# Lecture notes: a helical minibinder on a HEAT repeat surface

Target, a HEAT repeat domain-containing protein from Roseofilum: MLGYTRHQSPQIRQQVALALGQLAASCPLRSETERIISTLGSLSQDSSPLVREAAMTALGSIQSDQVLPYLQRGLNDAVSDVKKAASLALQHARHSQSPSSKPRSLWENRPGSGGMGE

Starting binder, a 72-residue minibinder: SSESSEEKIEKALIKVLRALEAIIKAPEDEFDDDIVDLIDRLIKDIDEEGDPPLKKVKKSLKNIKDLIKSAN

In silico complex, binder last:
Amino acid sequence: MLGYTRHQSPQIRQQVALALGQLAASCPLRSETERIISTLGSLSQDSSPLVREAAMTALGSIQSDQVLPYLQRGLNDAVSDVKKAASLALQHARHSQSPSSKPRSLWENRPGSGGMGE
Amino acid sequence: SSESSEEKIEKALIKVLRALEAIIKAPEDEFDDDIVDLIDRLIKDIDEEGDPPLKKVKKSLKNIKDLIKSAN
């Protein structure tokens, strides 16, 4: 019952998570990105699935390898909406991290990189 | 000319970040009025510094304000 000690509405925490993702996705906040990821990481383990889902979406908008452990943990969440949000966020985070090598990883990681051959 | 619009936007967003952290850490009842006032000031700062990356943050801030007011 650890989550019961928070008095704030989960809807407020949900909106905070979304706002944090929007802040981190904004280019001017690069100096604060690690701090935002740490806060979203805590929210990704919130007692409310609404908050965890929002945290996954927000983490997915951030271009940093530091989000990956939280997103990967979300793939195993008990709530299907949270798992779905984590899966979508992982796709977004990985695509955003390949500036000059656009989706060759997707292409290359399919059976038979550059065709068939695997 | 000494401070770009990007730098002004970044300063406004850092203030928003600190406010969001305070909301998460604060007991709900102790900060309702102060947090609402802070959110209103942040929205005003966002409107003055401009756009477009800030529009989504402003929307979230308005939602948070409404939720805080309705929770009491």

HEAT repeats are paired helices that stack into long scaffolds. The site studied here ran along the target's helices from Gln11 to Leu43 and took in two loops, Thr5 to Ser9 and Cys27 to Leu29. It mixed a greasy strip (Val16, Ala19, Leu20, Leu23) with polar glutamines (Gln15, Gln22) and a charged edge (Glu32, Arg35). The binder covered it with its helices 1 and 3.

Structures and binding changes alike were computed, and no experiment has checked them. Each candidate below altered the running best, which at first was the starting design. Replacements are written like p.Leu20Ala and are always in the binder.

## 1. Position 20

The first candidate carried one replacement, p.Leu20Ala, in the middle of helix 1. Leu20 had packed against the target's Val16, Ala19 and Leu20.

What p.Leu20Ala did, basically, was reduce predicted binding, by a plain margin. Ala20 reached only the target's Leu20, and the binder's Arg18 lost its salt bridge with the target's Glu32. The likely reason is size: alanine is too small to cover the greasy patch that leucine had covered. The starting design stayed the running best.

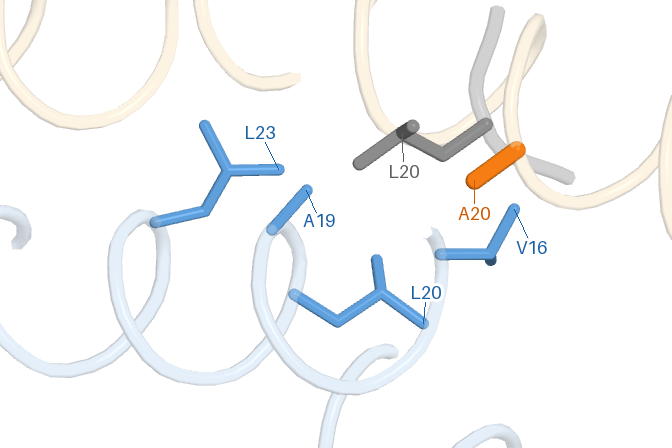
Close-up of p.Leu20Ala, with the old side chain gray, the new one orange, and the target's Val16, Ala19, Leu20 and Leu23 blue. Only one of the repeated predictions is pictured each time, with dashes for its possible hydrogen bonds; some don't hold up in repeat predictions, and the text doesn't count them.

## 2. Position 64

This candidate carried p.Ile64Tyr, in helix 3. Ile64 had packed on the target's Gln15 and Val16.

With p.Ile64Tyr in place, predicted binding fell a long way. Tyr64 still packed on Val16 but no longer on Gln15, and the neighboring Asn63 lost both its hydrogen bond to Gln15 and its packing there. A plausible reading is that the bulky ring crowded a spot sized for isoleucine. The running best did not change.

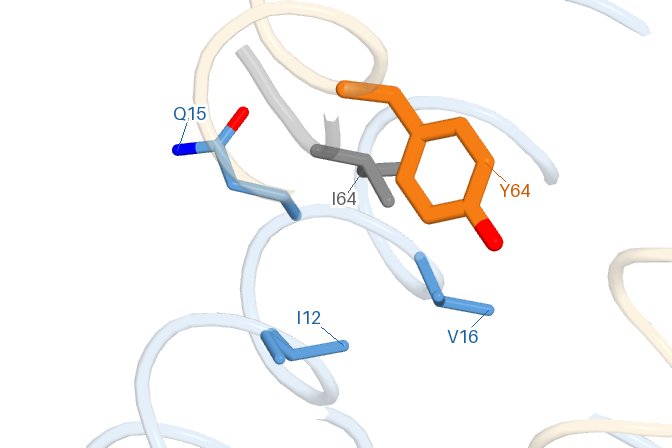
Close-up of p.Ile64Tyr beside the target's Ile12, Gln15 and Val16.

## 3. Positions 20, 57 and 64

Three replacements came together: p.Leu20Arg, p.Val57Glu and p.Ile64Val. Leu20 and Ile64 had made the contacts already described. Val57, in helix 3, had packed on the target's Gln22 and Leu23, and its backbone had hydrogen-bonded to Gln22.

Let's talk about the trio. It hurt predicted binding badly, and the running best stood. The model found no trustworthy placement for this candidate, so no new contacts can be read. Setting two charged side chains against greasy neighbors probably cost the most, but the three replacements cannot be separated.

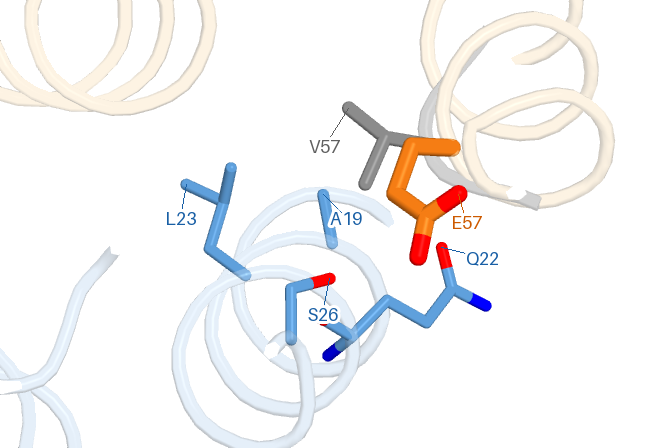
Close-up of p.Val57Glu, laid onto the earlier design's pose, with the target's Ala19, Gln22, Leu23 and Ser26.

## 4. Position 18

Here the single replacement was p.Arg18Lys, in helix 1. Arg18 had formed a salt bridge with the target's Glu32 while packing on Arg35, a residue of like charge.

What p.Arg18Lys did, basically, was leave predicted binding as it was, so the running best was kept. Lys18 made only slight contact with Arg35, and the salt bridge was gone. Perhaps the bridge had been worth little, since Arg18 also sat near a like charge.

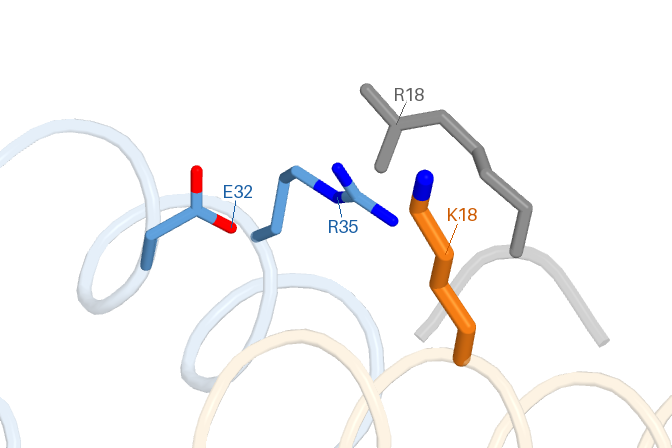
Close-up of p.Arg18Lys with the target's Glu32 and Arg35.

## 5. Positions 20 and 28

This candidate paired p.Leu20Val with p.Glu28Thr. Leu20 had packed on the target's Val16, Ala19 and Leu20; Glu28, in the loop after helix 1, had packed on His7.

With the pair in place, binding was predicted to fall, plainly though not drastically. Val20 kept Val16 and Leu20 but lost Ala19. Thr28 lightly brushed the target's Thr5, Arg6 and His7, and the binder's Ile24 lost its packing on Leu43. Valine's shorter side chain may explain the lost Ala19 contact, though the pair shares the result. The running best held.

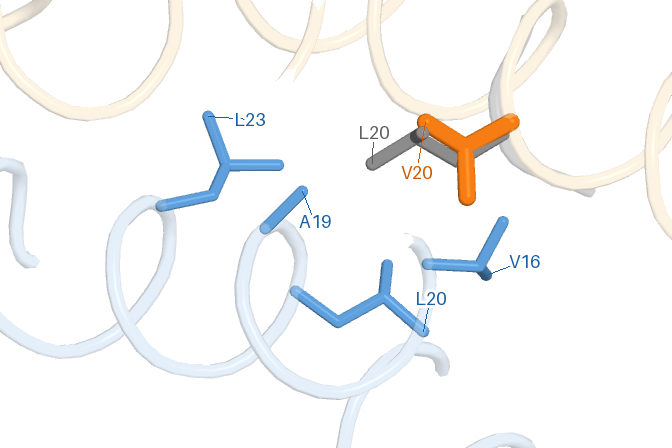
Close-up of p.Leu20Val with the target's Val16, Ala19, Leu20 and Leu23.

## 6. Positions 17, 21 and 60

The replacements were p.Leu17Gly, p.Glu21Lys and p.Ser60Val. Leu17 had packed on the target's Glu32 and Ile36. Glu21 had packed on Arg35 and formed a salt bridge with it. Ser60, in helix 3, had packed on Ala19 and hydrogen-bonded to Gln22.

Let's talk about this combination. It was predicted to hurt binding severely, and the running best remained. Gly17 made only faint contact with Leu20 and Leu23, and Lys21 with Thr39. Val60 packed on Gln15 and Ala19 but lost the hydrogen bond, while Asn63 stopped packing on Gln15. Replacing a negative charge near Arg35 with a positive one was probably unhelpful, but the share owed to each replacement is unknown.

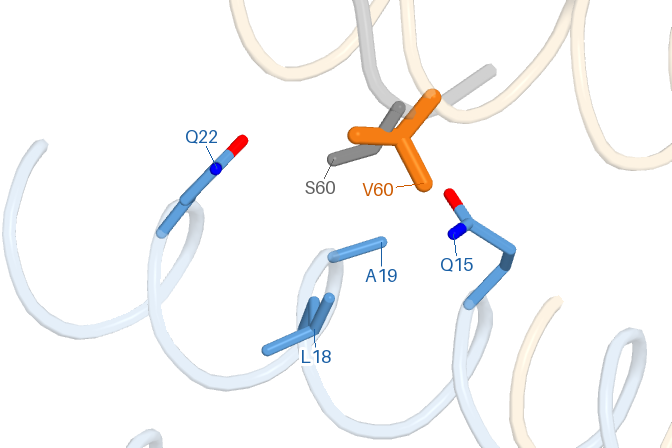
Close-up of p.Ser60Val with the target's Gln15, Leu18, Ala19 and Gln22.

## 7. Positions 21, 28 and 67

This candidate combined p.Glu21Gly, p.Glu28Asp and p.Leu67Ile. Glu21 had held Arg35 by charge and packing, Glu28 had packed on His7, and Leu67, late in helix 3, had packed on the target's Gln11 and Ile12.

What the three did, basically, was lower predicted binding, by a plain margin. Gly21 had no lasting contact with the target, and Asp28 met His7 only lightly. Ile67 packed on the same two residues as before. Elsewhere, Arg18 lost its salt bridge, Ile24 its packing on Leu43, and Ser60 its hydrogen bond to Gln22. Glycine cannot supply the charge that had paired with Arg35, which may be part of the story. The running best was unchanged.

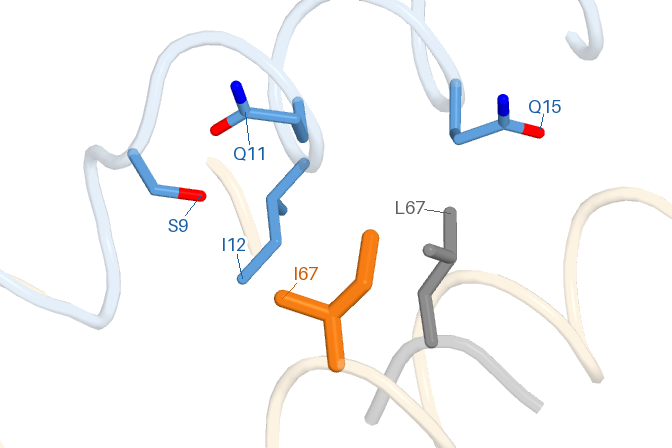
Close-up of p.Leu67Ile with the target's Ser9, Gln11, Ile12 and Gln15.

## 8. Positions 13 and 24

Two replacements in helix 1 came next: p.Leu13Ile and p.Ile24Leu. Leu13 had packed on the target's Leu23 and Leu29, and Ile24 on Arg13, Val16 and Leu43.

With both in place, binding was predicted to rise, and this candidate became the running best. Ile13 kept Leu23 and exchanged Leu29 for Cys27; Leu24 packed on the same three residues as before. Both positions stayed greasy and similar in size, so a subtly better fit is possible, but the contacts don't really explain the gain or divide it between the two.

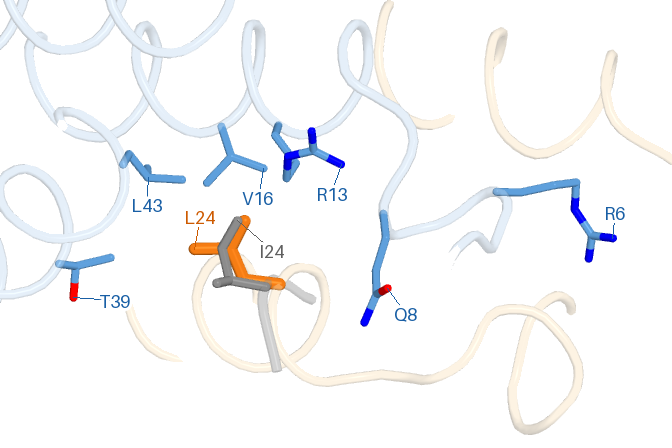
Close-up of p.Ile24Leu with the target's Arg6, Gln8, Arg13, Val16, Thr39 and Leu43.

## 9. Positions 18 and 64

This candidate carried p.Arg18Asn and p.Ile64Met. Arg18 had bridged to Glu32 and packed on Arg35; Ile64 had packed on Gln15 and Val16.

Let's talk about the pair. It was not predicted to change binding, so the running best stood. Asn18 hydrogen-bonded to Arg35, and Met64 packed on the same two target residues as isoleucine had. Leu17 began packing on Arg35 as Glu21 stopped doing so. Methionine is greasy and flexible, which probably let it cover the same ground.

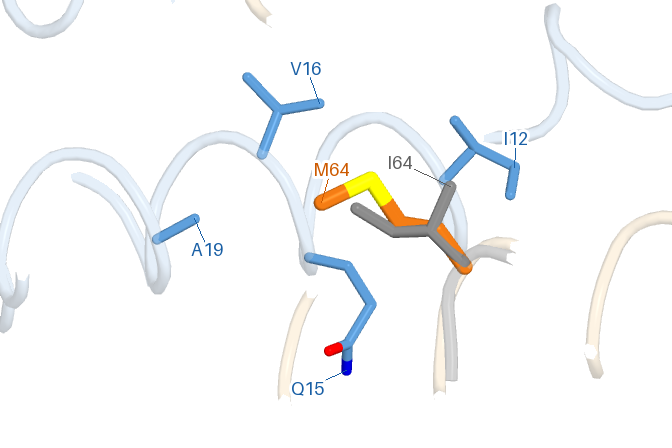
Close-up of p.Ile64Met with the target's Ile12, Gln15, Val16 and Ala19.

## 10. Position 72

The replacement was p.Asn72Gln, at the binder's last residue. Asn72 had no lasting contact with the target.

What p.Asn72Gln did, basically, was leave predicted binding level, and the running best was kept. Gln72 had no lasting contact either. Exchanging one polar side chain for a slightly longer one, away from the interface, gave little reason to expect a shift.

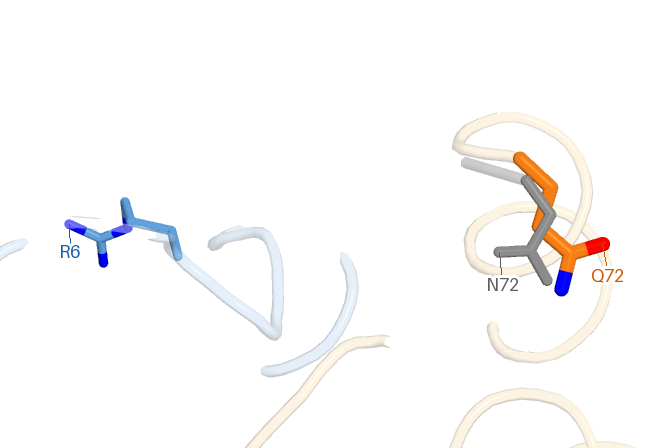
Close-up of p.Asn72Gln with the target's Arg6.

## 11. Position 9

This candidate carried p.Ile9Lys, near the start of helix 1. Ile9 had made no lasting contact with the target.

With p.Ile9Lys in place, predicted binding rose, and the candidate became the running best. Lys9 itself only grazed the target's Ser26. Elsewhere, Leu17 packed on Arg35, Phe31 packed on Ile12, and the backbone of Pro53 hydrogen-bonded to Ser26. A charged side chain may suit this sparsely contacted spot better than a greasy one, but its own contacts explain little of the gain.

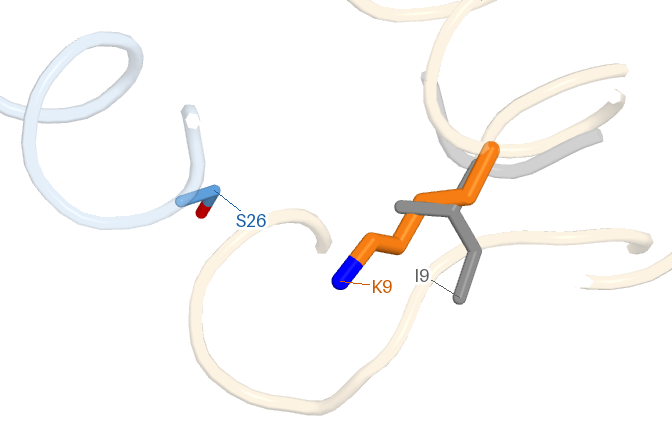
Close-up of p.Ile9Lys with the target's Ser26.

## 12. Positions 13 and 20

The replacements were p.Ile13Val and p.Leu20Arg. Ile13 now packed on the target's Leu23, Ser26 and Cys27, and Leu20 on Val16, Ala19 and Leu20.

Let's talk about this pair. It was predicted to hurt binding by a wide margin, and the running best held. Once more the model gave no placement to rely on, so the new contacts are unknown. A positive charge facing a greasy patch is the likelier culprit, though valine's part was not tested alone.

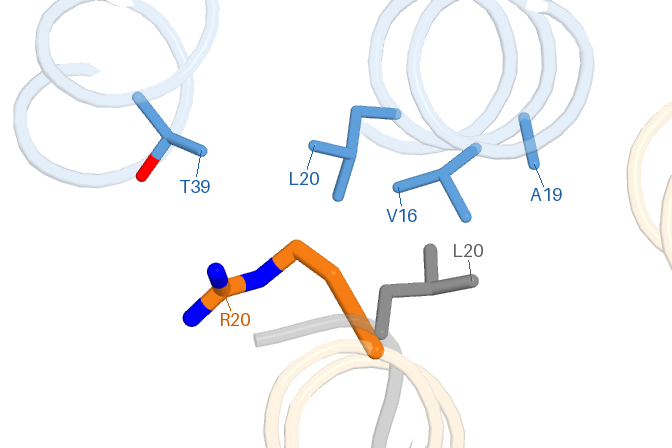
Close-up of p.Leu20Arg with the target's Val16, Ala19, Leu20 and Thr39.

## 13. Positions 23, 27 and 51

This candidate combined p.Ile23Gln, p.Pro27Tyr and p.Asp51Leu. Ile23 had lightly touched the target's Gln8, Ile12 and Val16, and Pro27 had lightly touched His7. Asp51 had no lasting contact.

What the three did, basically, was cut predicted binding heavily, leaving the running best in place. Gln23 kept only a light touch on Gln8, Tyr27 was still just near His7, and Leu51 touched nothing steadily. In helix 1, Val16 lost Leu23, Arg18 lost its packing on Arg35, and Leu20 lost Ala19. Polar glutamine probably suited the greasy neighbors Ile12 and Val16 less well, but the blame can't be divided.

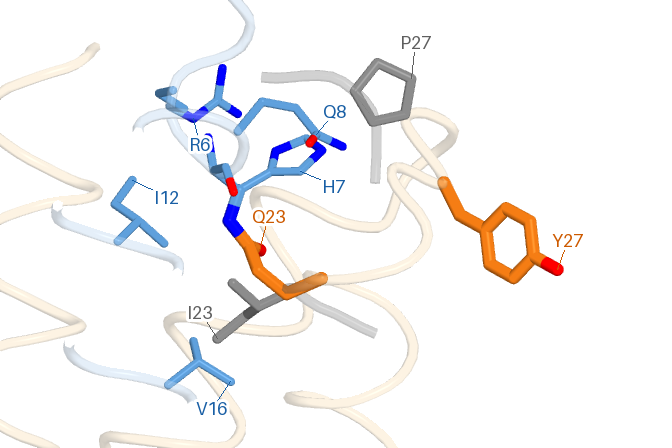
Close-up of p.Ile23Gln and p.Pro27Tyr with the target's Arg6, His7, Gln8, Ile12 and Val16.

## 14. Positions 26, 56 and 60

The replacements were p.Ala26Leu, p.Lys56Glu and p.Ser60Thr. Ala26 had hydrogen-bonded to the target's Gln8 through its backbone, Lys56 had lightly touched Gln22, and Ser60 had packed on Ala19 and hydrogen-bonded to Gln22.

With all three in place, binding was predicted to rise, giving a new running best. Thr60 kept both of serine's contacts and added packing on Gln15. Glu56 packed on Gln22, while Leu26 only skimmed Gln8. Asp51 gained a hydrogen bond to Ser26, though Leu17 lost Leu23 and Glu28 lost His7. Threonine keeps serine's hydroxyl and adds a methyl group, which may have helped; the gain still belongs to the trio.

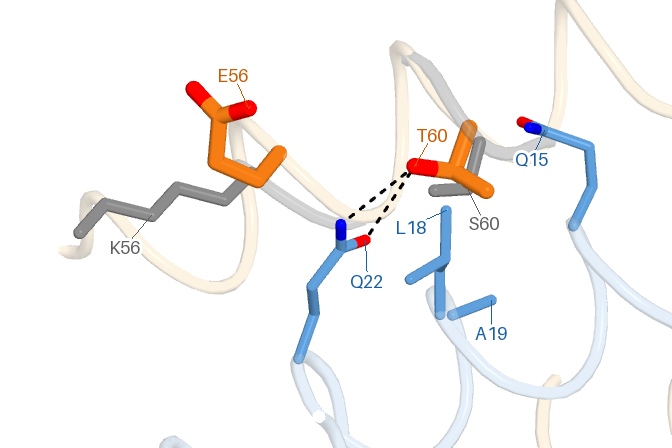
Close-up of p.Ser60Thr and p.Lys56Glu with the target's Gln15, Leu18, Ala19 and Gln22.

## 15. Positions 56 and 63

This candidate carried p.Glu56Leu and p.Asn63His. Glu56 had packed on the target's Gln22; Asn63 had packed on Gln15 and hydrogen-bonded to it.

Let's talk about the pair. It was predicted to make no real difference to binding, so the running best remained. Leu56 still packed on Gln22, and His63 kept both the packing and the hydrogen bond to Gln15. Histidine, like asparagine, is polar and can hydrogen-bond, which fits the level result.

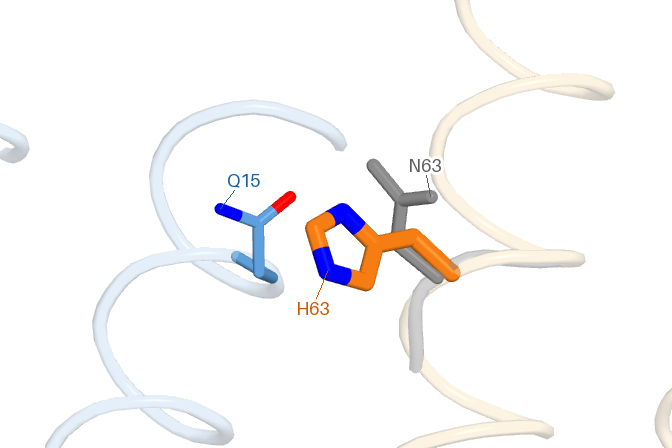
Close-up of p.Asn63His with the target's Gln15.

## 16. Position 21

The single replacement was p.Glu21His, in helix 1. Glu21 had packed on the target's Arg35 and formed a salt bridge with it.

What p.Glu21His did, basically, was reduce predicted binding, by a plain margin, and the running best stood. His21 packed on Arg35 and Thr39 and hydrogen-bonded to Thr39. The salt bridge to Arg35 was lost, as was Arg18's bridge to Glu32. The new contacts apparently did not make up for the missing negative charge.

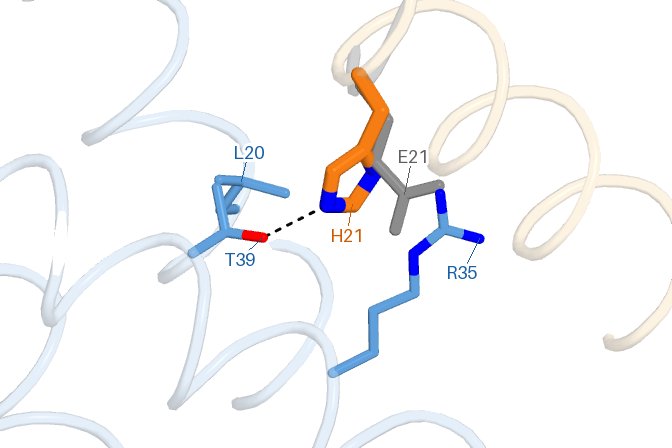
Close-up of p.Glu21His with the target's Leu20, Arg35 and Thr39.

## 17. Positions 13 and 18

The replacements were p.Ile13Lys and p.Arg18His. Ile13 had packed on the target's Leu23, Ser26 and Cys27; Arg18 had bridged to Glu32 and packed on Arg35.

With the two in place, binding was predicted to fall, again by a plain margin. Lys13 packed on Leu23 and Cys27 and hydrogen-bonded to Ser26, both to its backbone and to its side chain. His18 hydrogen-bonded to Arg35. However, Glu10 lost its packing on Pro28, and Leu17 its packing on Arg35. Placing a charge beside greasy Leu23 may have outweighed the new hydrogen bonds, though the pair was not split. The running best was kept.

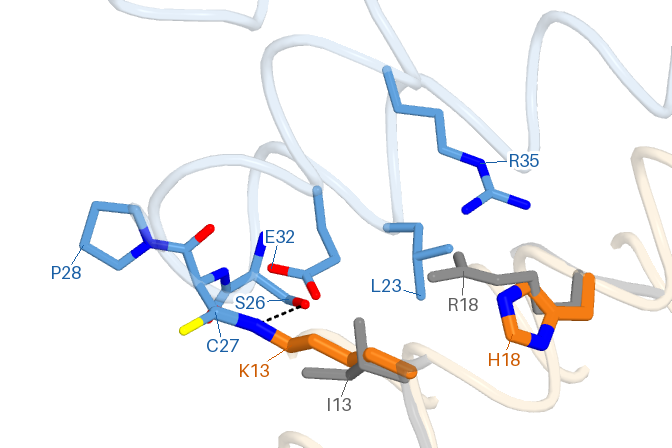
Close-up of p.Ile13Lys and p.Arg18His with the target's Leu23, Ser26, Cys27, Pro28, Glu32 and Arg35.

## What this target wants from a binder

The overall best was the candidate from section 14, predicted to bind far better than the starting design: SSESSEEKKEKAIIKVLRALEAILKLPEDEFDDDIVDLIDRLIKDIDEEGDPPLKEVKKTLKNIKDLIKSAN

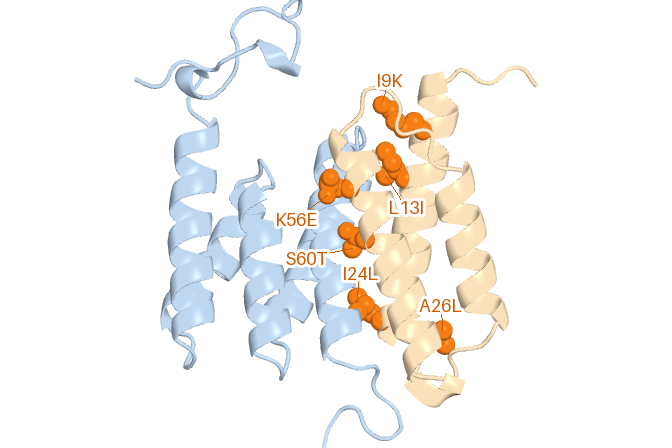
The whole final complex, with the target pale blue, the binder pale orange, and the side chains that differ from the start shown as orange spheres.

The predictions favor a greasy ridge along helix 1. Position 20 is the clearest case: leucine suited the target's Val16, Ala19 and Leu20, alanine alone was worse, and valine and arginine appeared only in candidates that lost ground. Positions 13 and 24 did well as isoleucine and leucine, though they were improved together. Leu17 and Ile23 are probably best left greasy, since glycine and glutamine there came with large losses in mixed candidates.

At the charged edge, position 21 wants a negative side chain facing the target's Arg35; histidine alone was worse, and lysine and glycine sat in losing combinations. Position 18 is more forgiving: lysine was level alone, and asparagine was level in a pair.

In helix 3, position 64 wants a slim or flexible greasy side chain, as isoleucine and methionine served while tyrosine cost a great deal. Position 63 wants a polar partner for Gln15. Threonine at position 60 is favored for combining packing with a hydrogen bond to Gln22, with the caution that it arrived in a trio. Position 56 tolerated both glutamate and leucine.

At the rim, lysine at position 9 helped on its own, while position 72 hardly mattered. Above all, the predictions advise against placing charge on the greasy strip, shrinking the side chain at position 20, or giving up the negative charge at position 21.